# Minibinder mutations against a nuclear transport factor 2 family protein

The target is a nuclear transport factor 2 family protein from Pseudomonadota.

Target sequence: MMSKWRWLLTTICAGCSGLLLAAEPDWQAQLRAQADRWDKAIVARQATEIEANMSEDFRQIDSAGGTRDGQAFLVAILDPKLQIDPYTVEDFDIRRYGDVALLSGRTQMTGHYDGAAFSSHYRYIDVYALQDGQWRVVSVQITPVRE

Starting binder sequence: DEEESNLTRLYRPLDFLSMFGAIDEVSIDAVKNDDDDTYEVILTNRDGDTVYAITLSKEEIEELLQ

A model of the two together, with the target as the first chain:
């Protein structure tokens, strides 16, 4: 059983330095960094890194209500006609309920498909589950944000 | 090991647009060609630029609309 105090740990303390660092809980810092790496791997089309973040039963629900499994998601990201510009996440929120974490935010994504420009503004939810000591994304869903 | 059908080629950009929430950023139109039973299917962005175009057979249009 995990100690409920494992997530309170972490202050870099130098008794006379005067430098104070605010610390996130360890699990939250880990997931924030993991989600950021996944986004960057998607932009860079790094297949191994993209796949490693997904559970075996990963599923995307897209803006048209369609679904695709992890292999179909990976194939789509790796399409040589696709170019996604680096993007940032606004309004990032992370919540944990036991072994499940809900990550959400807004993205204004741009890029090109087959030379044609596209843009998208969406709010997402990525559901992570802790599986064998590792967080993996198990479900992602997006909803377009109307301007 | 035939080449992809034109209908299959059309599904790739449509799947992409849905995957990233961009489907509402394009209009999809079909225009019947005068010379035969084929249709020009055109995707147009908000600026009015054609961003994808492909010719579908009558059978392919009928399959698309099912």
């Amino acid at each position: 059983m995990m100690s409920k105090w494992r997530w309170l740990l972490t202050t870099i303390c130098a008794g006379c330095s005067g430098l104070l660092l605010a610390a996130e809980p360890d699990w939250q810092a880990q997931l924030r960094a993991q989600a950021d790496r996944w986004d960057k791997a998607i932009v860079a089309r790094q297949a191994t890194e993209i796949e490693a973040n997904m559970s075996e039963d990963f599923r995307q629900i897209d803006s048209a209500g369609g679904t695709r499994d992890g292999q179909a998601f990976l194939v789509a990201i790796l399409d040589p006609k696709l170019q996604i510009d680096p993007y940032t996440v606004e309004d990032f929120d992370i919540r944990r309920y036991g072994d499940v974490a809900l990550l959400s935010g807004r993205t204004q994504m741009t890029g090109h498909y087959d030379g044609a420009a596209f843009s998208s503004h969406y709010r997402y939810i990525d559901v992570y589950a802790l599986q064998d000591g590792q967080w993996r994304v198990v479900s992602v869903q997006i909803t377009p944000v109307r301007e | 090991d035939e080449e992809e059908s034109n209908l299959t080629r059309l599904y790739r950009p449509l799947d992409f647009l849905s995957m990233f929430g961009a489907i509402d950023e394009v209009s999809i139109d079909a225009v019947k060609n005068d010379d035969d039973d084929t249709y020009e299917v055109i995707l147009t962005n908000r600026d009015g630029d054609t961003v994808y175009a492909i010719t579908l057979s009558k059978e392919e249009i009928e399959e698309l609309l099912q």

All structures and outcomes here are computed predictions, and none has been confirmed by experiment.

## Phe16Ile and Leu17Pro

After Phe16Ile and Leu17Pro, the binder is predicted to lose affinity relative to the reference, the best design so far and here the starting one. Binder Phe16 rests against the target's Leu82, Tyr113 and Phe118, while Leu17 only grazes target Ser63. The candidate has no reliable pose. Both sites lie in the binder's first helix, which proline may distort, though losing the aromatic ring could also matter.

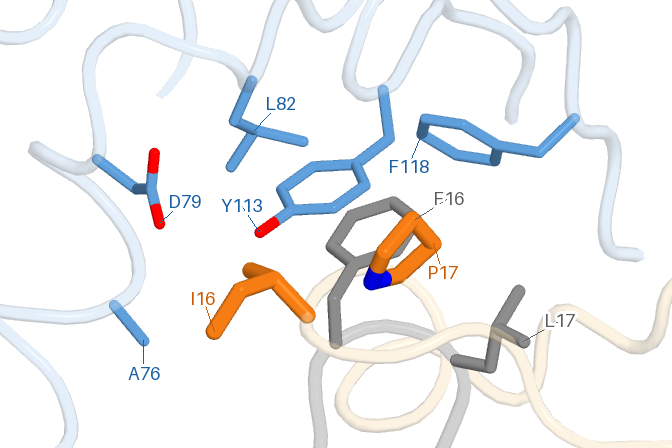
Phe16Ile and Leu17Pro near target Leu82, Tyr113 and Phe118, with old side chains gray, new ones orange and target residues blue. Throughout, dashed lines are the polar contacts of just the one model drawn; a bond that most other predictions lack is treated as absent in the text.

## Phe20Leu and Glu25Lys

Following Phe20Leu and Glu25Lys, the target is expected to be bound better than by the reference. Binder Phe20 contacts the target's Ile77, Ile84 and Met109; leucine meets Phe118 instead and keeps the backbone hydrogen bond to Ser120. Loop residue 25 still brushes target Ser119 and now also His121 and Glu147, whose charge may suit lysine. Some polar contacts disappear, including binder Asp24's salt bridge to target Arg146, so the gain is hard to assign. Both mutations are carried forward.

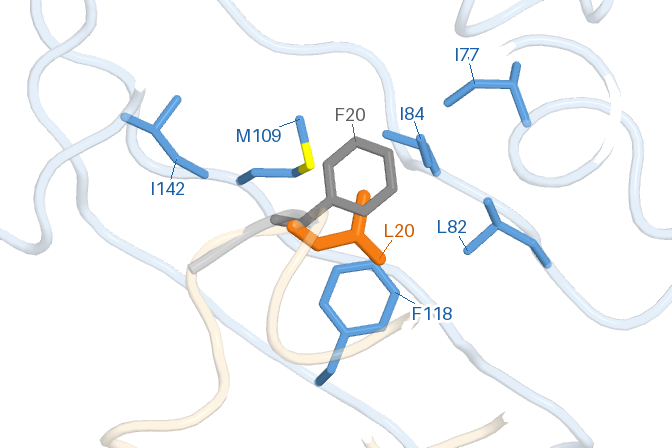
Phe20Leu among target Ile77, Ile84, Met109 and Phe118.

## Leu17Ile and Gly21Asp

With Leu17Ile and Gly21Asp in place, predicted binding falls sharply. Binder Leu17 lightly touches the target's Ser63 and Phe118. Gly21, in the loop after the helix, lies near target Ser120, Tyr122 and Ile142, where a charged side chain may not fit. No dependable pose emerges to test that idea.

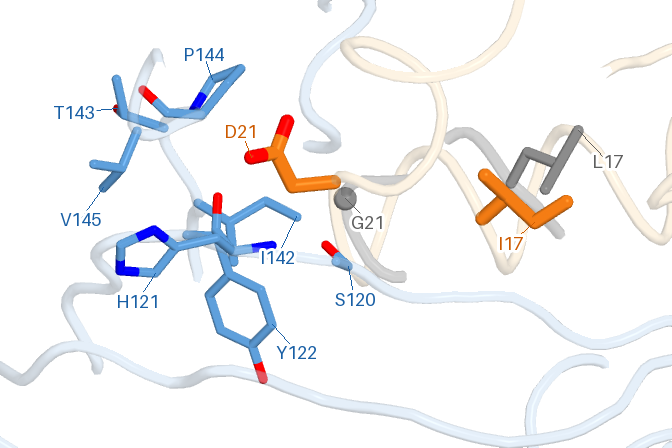
Gly21Asp and Leu17Ile, shown with target Ser120, Tyr122 and Ile142.

## Asp15Gln and Lys25Arg

The expected effect of Asp15Gln and Lys25Arg on affinity is strongly detrimental. Binder Asp15, on the first helix, forms a salt bridge with target Arg68 despite the like charge of target Asp62 nearby. Lys25 makes only glancing contacts. The candidate's placement is uncertain, but neutral glutamine cannot form that bridge, which is one plausible cause.

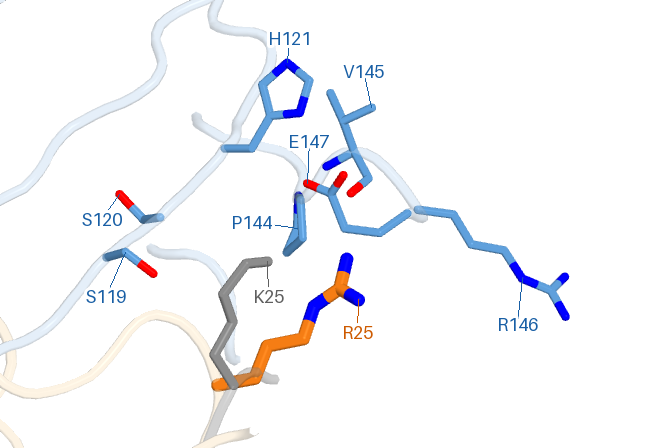
Lys25Arg laid onto the reference pose, near target Ser119, His121 and Glu147.

## Phe16Gln and Arg46Met

After Phe16Gln and Arg46Met, the binder shows about the same predicted affinity as the reference. In the reference, Phe16 lies against the target's Ala76, Asp79, Leu82 and Tyr113. Glutamine loses Leu82 but hydrogen bonds to Asp79 and the Ala76 backbone, perhaps offsetting the lost nonpolar surface. Binder loop residue 46 gives up a faint contact with target Glu147. Neither mutation is kept.

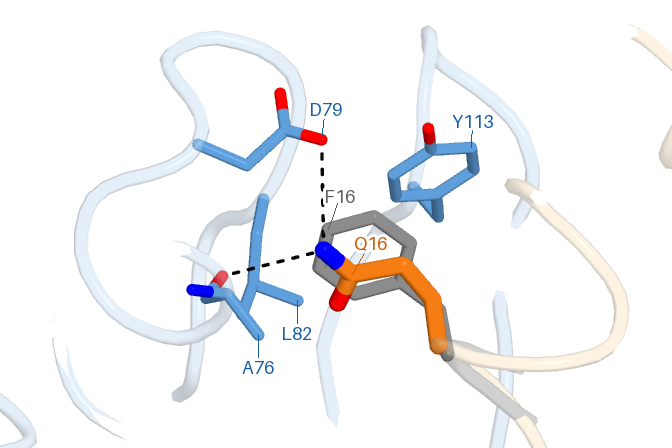
Phe16Gln beside target Ala76, Asp79, Leu82 and Tyr113.

## Ile23Ser and Asn45His

Following Ile23Ser and Asn45His, the target is predicted to be bound about as well as by the reference. Both binder loop positions start with marginal contacts. Ser23 now hydrogen bonds to target Ser63, while His45 meets target Phe118 and Ser119 and bonds to the latter's backbone. These additions bring no clear gain, possibly because they only replace bonds to water, and the reference stands.

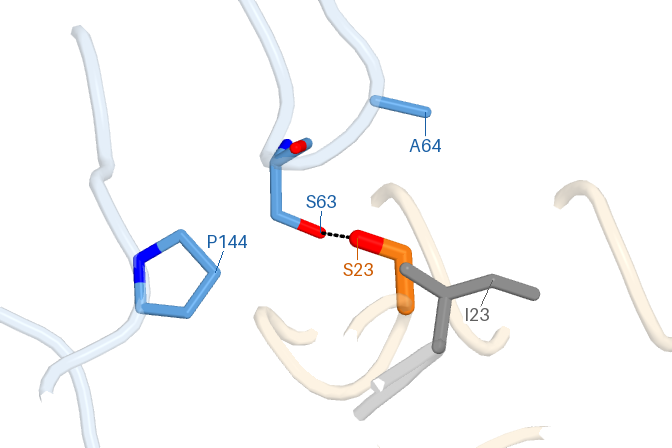
Ile23Ser near target Ser63, Ala64 and Pro144.

## Asp15Glu

With Asp15Glu in place, predicted binding drops steeply, and the complex has no trustworthy pose. Glutamate keeps the binder's negative charge but extends it by a methylene group. The site beside target Arg68 and Asp62 therefore seems to depend on reach as well as charge.

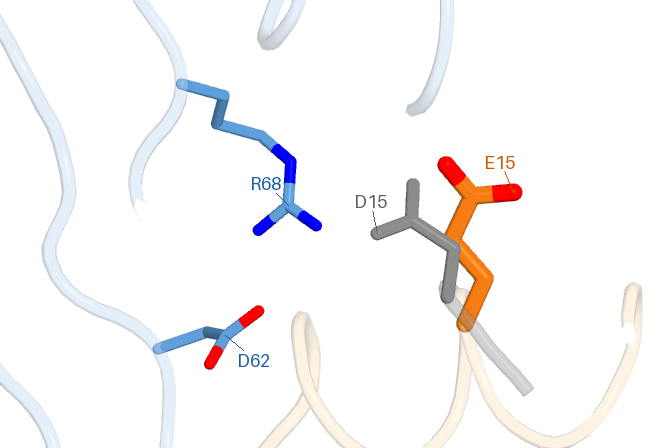
Asp15Glu beside target Asp62 and Arg68.

## Phe16His

The modelled effect of Phe16His on affinity is severely detrimental. The binder's phenyl ring, set against target Ala76, Asp79, Leu82 and Tyr113, becomes a smaller, polar ring, and no reliable pose results. Polarity alone is an unlikely cause, since glutamine is tolerated in its candidate. Histidine may be too rigid to find equivalent hydrogen bonds.

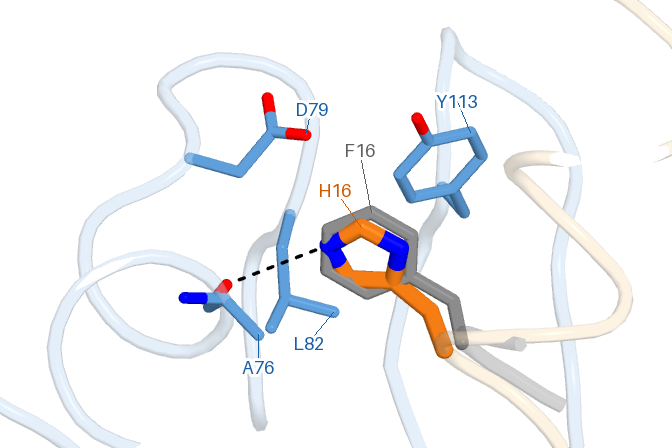
Phe16His among target Ala76, Asp79, Leu82 and Tyr113.

## Arg12Gln and Lys25Ala

After Arg12Gln and Lys25Ala, the binder is expected to show a large loss in affinity relative to the reference. Its helix residue Arg12 just reaches target Tyr113, and Lys25 skims target Ser119, His121 and Glu147. Both mutations remove positive charge, but such light contacts do not explain the loss, and the new pose is unresolved.

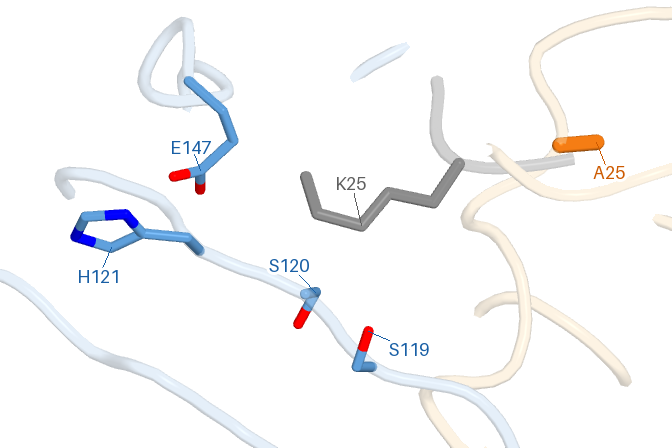
Lys25Ala laid onto the reference pose, near target Ser119, His121 and Glu147.

## Ser18Leu and Gly21Leu

Following Ser18Leu and Gly21Leu, the target is predicted to be bound far worse than by the reference. Binder Ser18 sits against target Asp62, with backbone hydrogen bonds to Ser63. Leucine adds bulk both at this close approach and at Gly21. Either could push the chains apart, though there is no credible pose to show it.

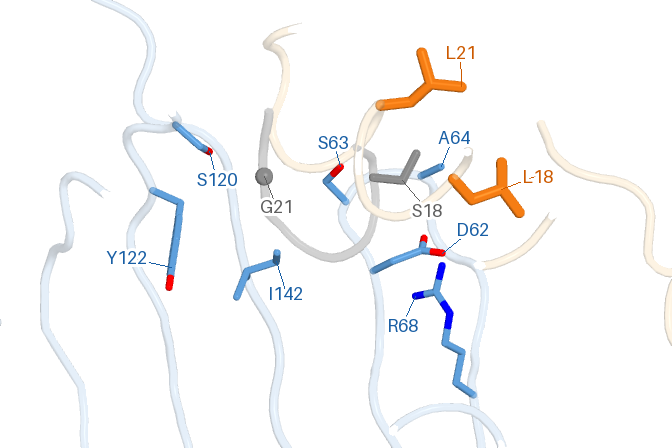
Ser18Leu and Gly21Leu near target Asp62, Ser63, Tyr122 and Ile142.

## Phe16Met

With Phe16Met in place, predicted binding rises. Methionine keeps phenylalanine's contacts with target Ala76, Asp79, Leu82 and Tyr113, and binder Leu20 gains contact with target Leu82 and Ile84. A flexible nonpolar chain probably conforms to this patch better than a ring does. The candidate becomes the reference.

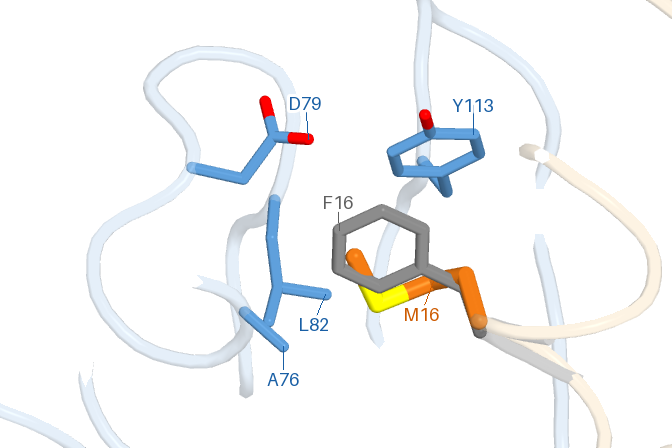
Phe16Met against target Ala76, Asp79, Leu82 and Tyr113.

## Arg12His and Asp24Glu

The expected effect of Arg12His and Asp24Glu on affinity is detrimental. The shorter histidine loses the binder's slight contact with target Tyr113, while loop residue 24 stays against target Pro144. Reduced reach or charge at position 12 may be responsible, but the mutations are not separated.

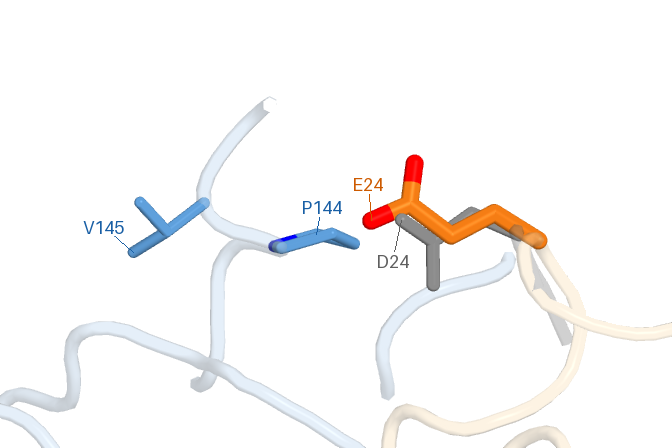
Asp24Glu beside target Pro144 and Val145.

## Asp15Tyr and Met19Ser

After Asp15Tyr and Met19Ser, the binder shows a large predicted loss in affinity and no dependable pose. Binder Met19 extends from the helix to the target's Arg68, Phe73, Ala76 and Ile77, a largely nonpolar surface that serine is too short to cover. Tyrosine also removes the charge that pairs with target Arg68. Either change could be enough.

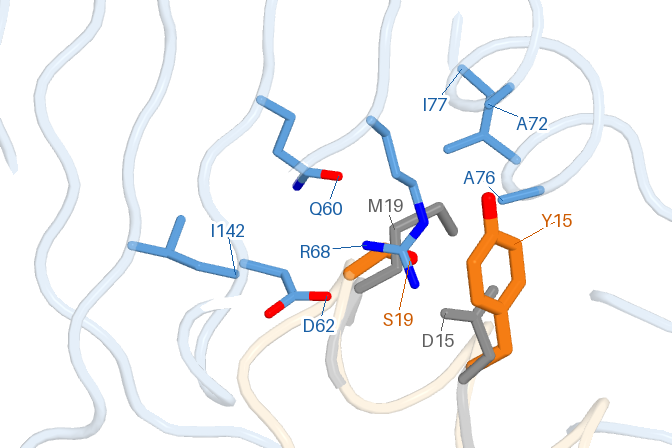
Met19Ser and Asp15Tyr near target Asp62, Arg68, Ala76 and Ile77.

## Gly21Lys and Val51Leu

Following Gly21Lys and Val51Leu, the target is expected to be bound much worse than by the reference. Binder Val51, on the third strand, contacts target Ala116, and Gly21 lies close to target Tyr122 and Ile142. The candidate cannot be placed reliably. Aspartate, leucine and lysine at position 21 all accompany large losses, suggesting a need for glycine, although each comes with a second mutation.

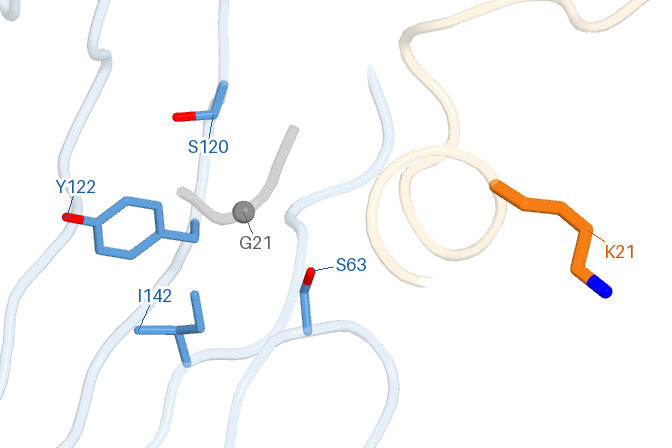
Gly21Lys laid onto the reference pose, near target Ser63, Ser120, Tyr122 and Ile142.

## Ser18Ala and Val51Ile

With Ser18Ala and Val51Ile in place, predicted binding improves. Binder Ala18 retains the contact with target Asp62 and the backbone bonds to Ser63, so the serine hydroxyl appears dispensable. Ile51 still meets target Ala116. The unchanged contacts do not explain the gain, though alanine favors helices and isoleucine suits strands. Both mutations join the reference.

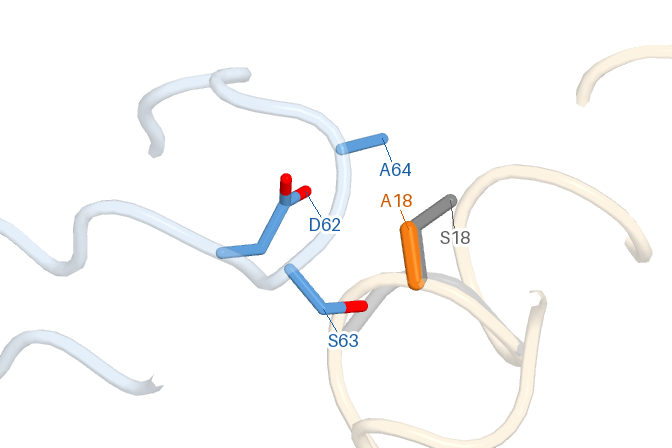
Ser18Ala beside target Asp62, Ser63 and Ala64.

## Met16Ile and Leu17Phe

The modelled effect of Met16Ile and Leu17Phe on affinity is detrimental. Binder Ile16 keeps target Asp79, Leu82 and Tyr113 but misses Ala76, perhaps because its branched chain is shorter. Phe17 engages target Tyr113 and Phe118 more fully than leucine does, while binder Ala22 loses Phe118.

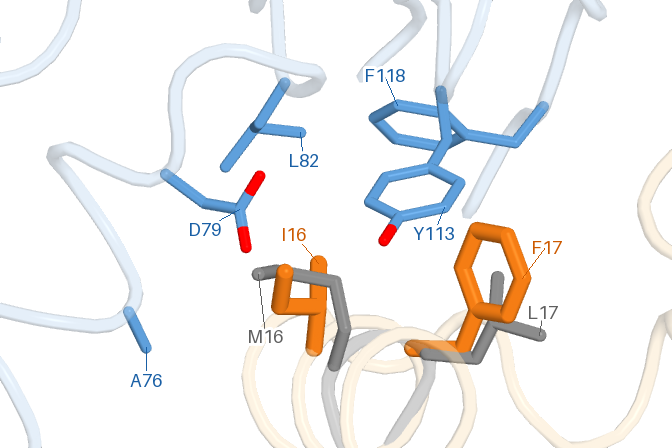
Met16Ile and Leu17Phe near target Ala76, Leu82, Tyr113 and Phe118.

## Arg12Lys and Pro13Val

After Arg12Lys and Pro13Val, the binder is predicted to gain affinity over the reference. Both helix positions go from grazing target Tyr113 to resting firmly against it, plausibly because lysine's aliphatic stem and valine suit the ring. Binder Glu4 and Arg9 gain salt bridges to target Lys81 and Asp114, respectively. This apparently outweighs Arg9's approach to the like-charged Lys81 and some lost packing at binder positions 16, 18 and 20. Both mutations are retained.

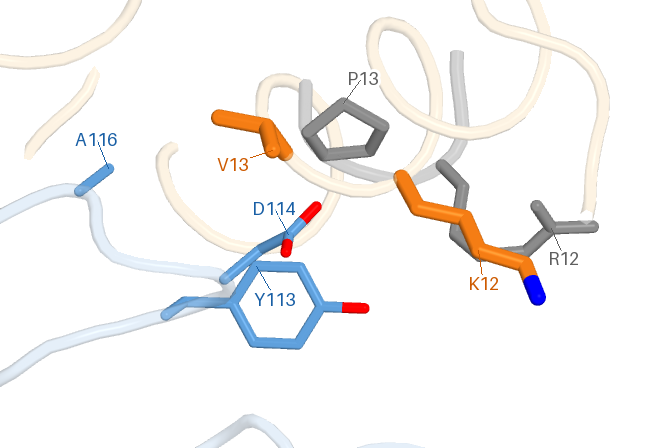
Pro13Val and Arg12Lys near target Tyr113, Asp114 and Ala116.

## Leu17Phe

Following Leu17Phe, the target is expected to be bound about as well as by the reference. Binder Leu17 already contacts target Phe118, and phenylalanine adds Ala116 without clear benefit, so leucine stays. This points to Met16Ile as the likelier cause of the earlier paired loss, although the background differs.

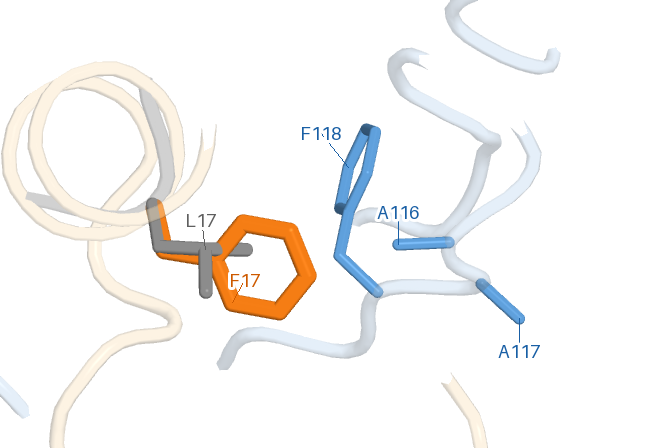
Leu17Phe beside target Ala116, Ala117 and Phe118.

## The resulting design and what the target favors

The best design carries Arg12Lys, Pro13Val, Phe16Met, Ser18Ala, Phe20Leu, Glu25Lys and Val51Ile. It is predicted to bind far better than the starting design, with a confidently modelled interface.

Final binder sequence: DEEESNLTRLYKVLDMLAMLGAIDKVSIDAVKNDDDDTYEVILTNRDGDTIYAITLSKEEIEELLQ

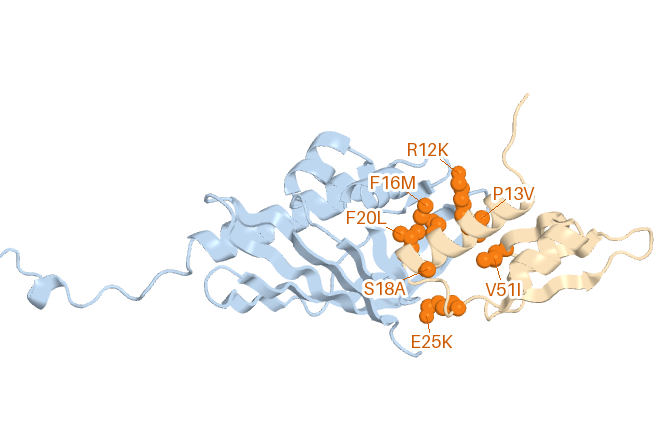
The final complex, with the target pale blue, the binder pale orange and side chains that differ from the start as orange spheres.

The predictions favor an interface carried by the binder's first helix. Nonpolar side chains cover the target's hydrophobic surface: flexible Met16 against Ala76, Leu82 and Tyr113, Met19 against Phe73, Ala76 and Ile77, and Leu17 and Leu20 against Phe118. Binder Lys12 and Val13, favored as a pair, add coverage of target Tyr113.

Around this core, the predictions favor a short acid at binder position 15 for target Arg68, and a small residue at 18, where the backbone bonds to target Ser63. They also support keeping binder Gly21, Lys25 and a β-branched residue at 51, though that evidence comes from paired mutations.

The clearest changes to avoid are glutamate at binder position 15 and histidine at 16. Isoleucine at 16, proline at 17, bulk at 18, serine at 19 and any side chain at 21 are also suspect. Extra hydrogen bonds or aromatic contact at the edges do not by themselves raise predicted affinity.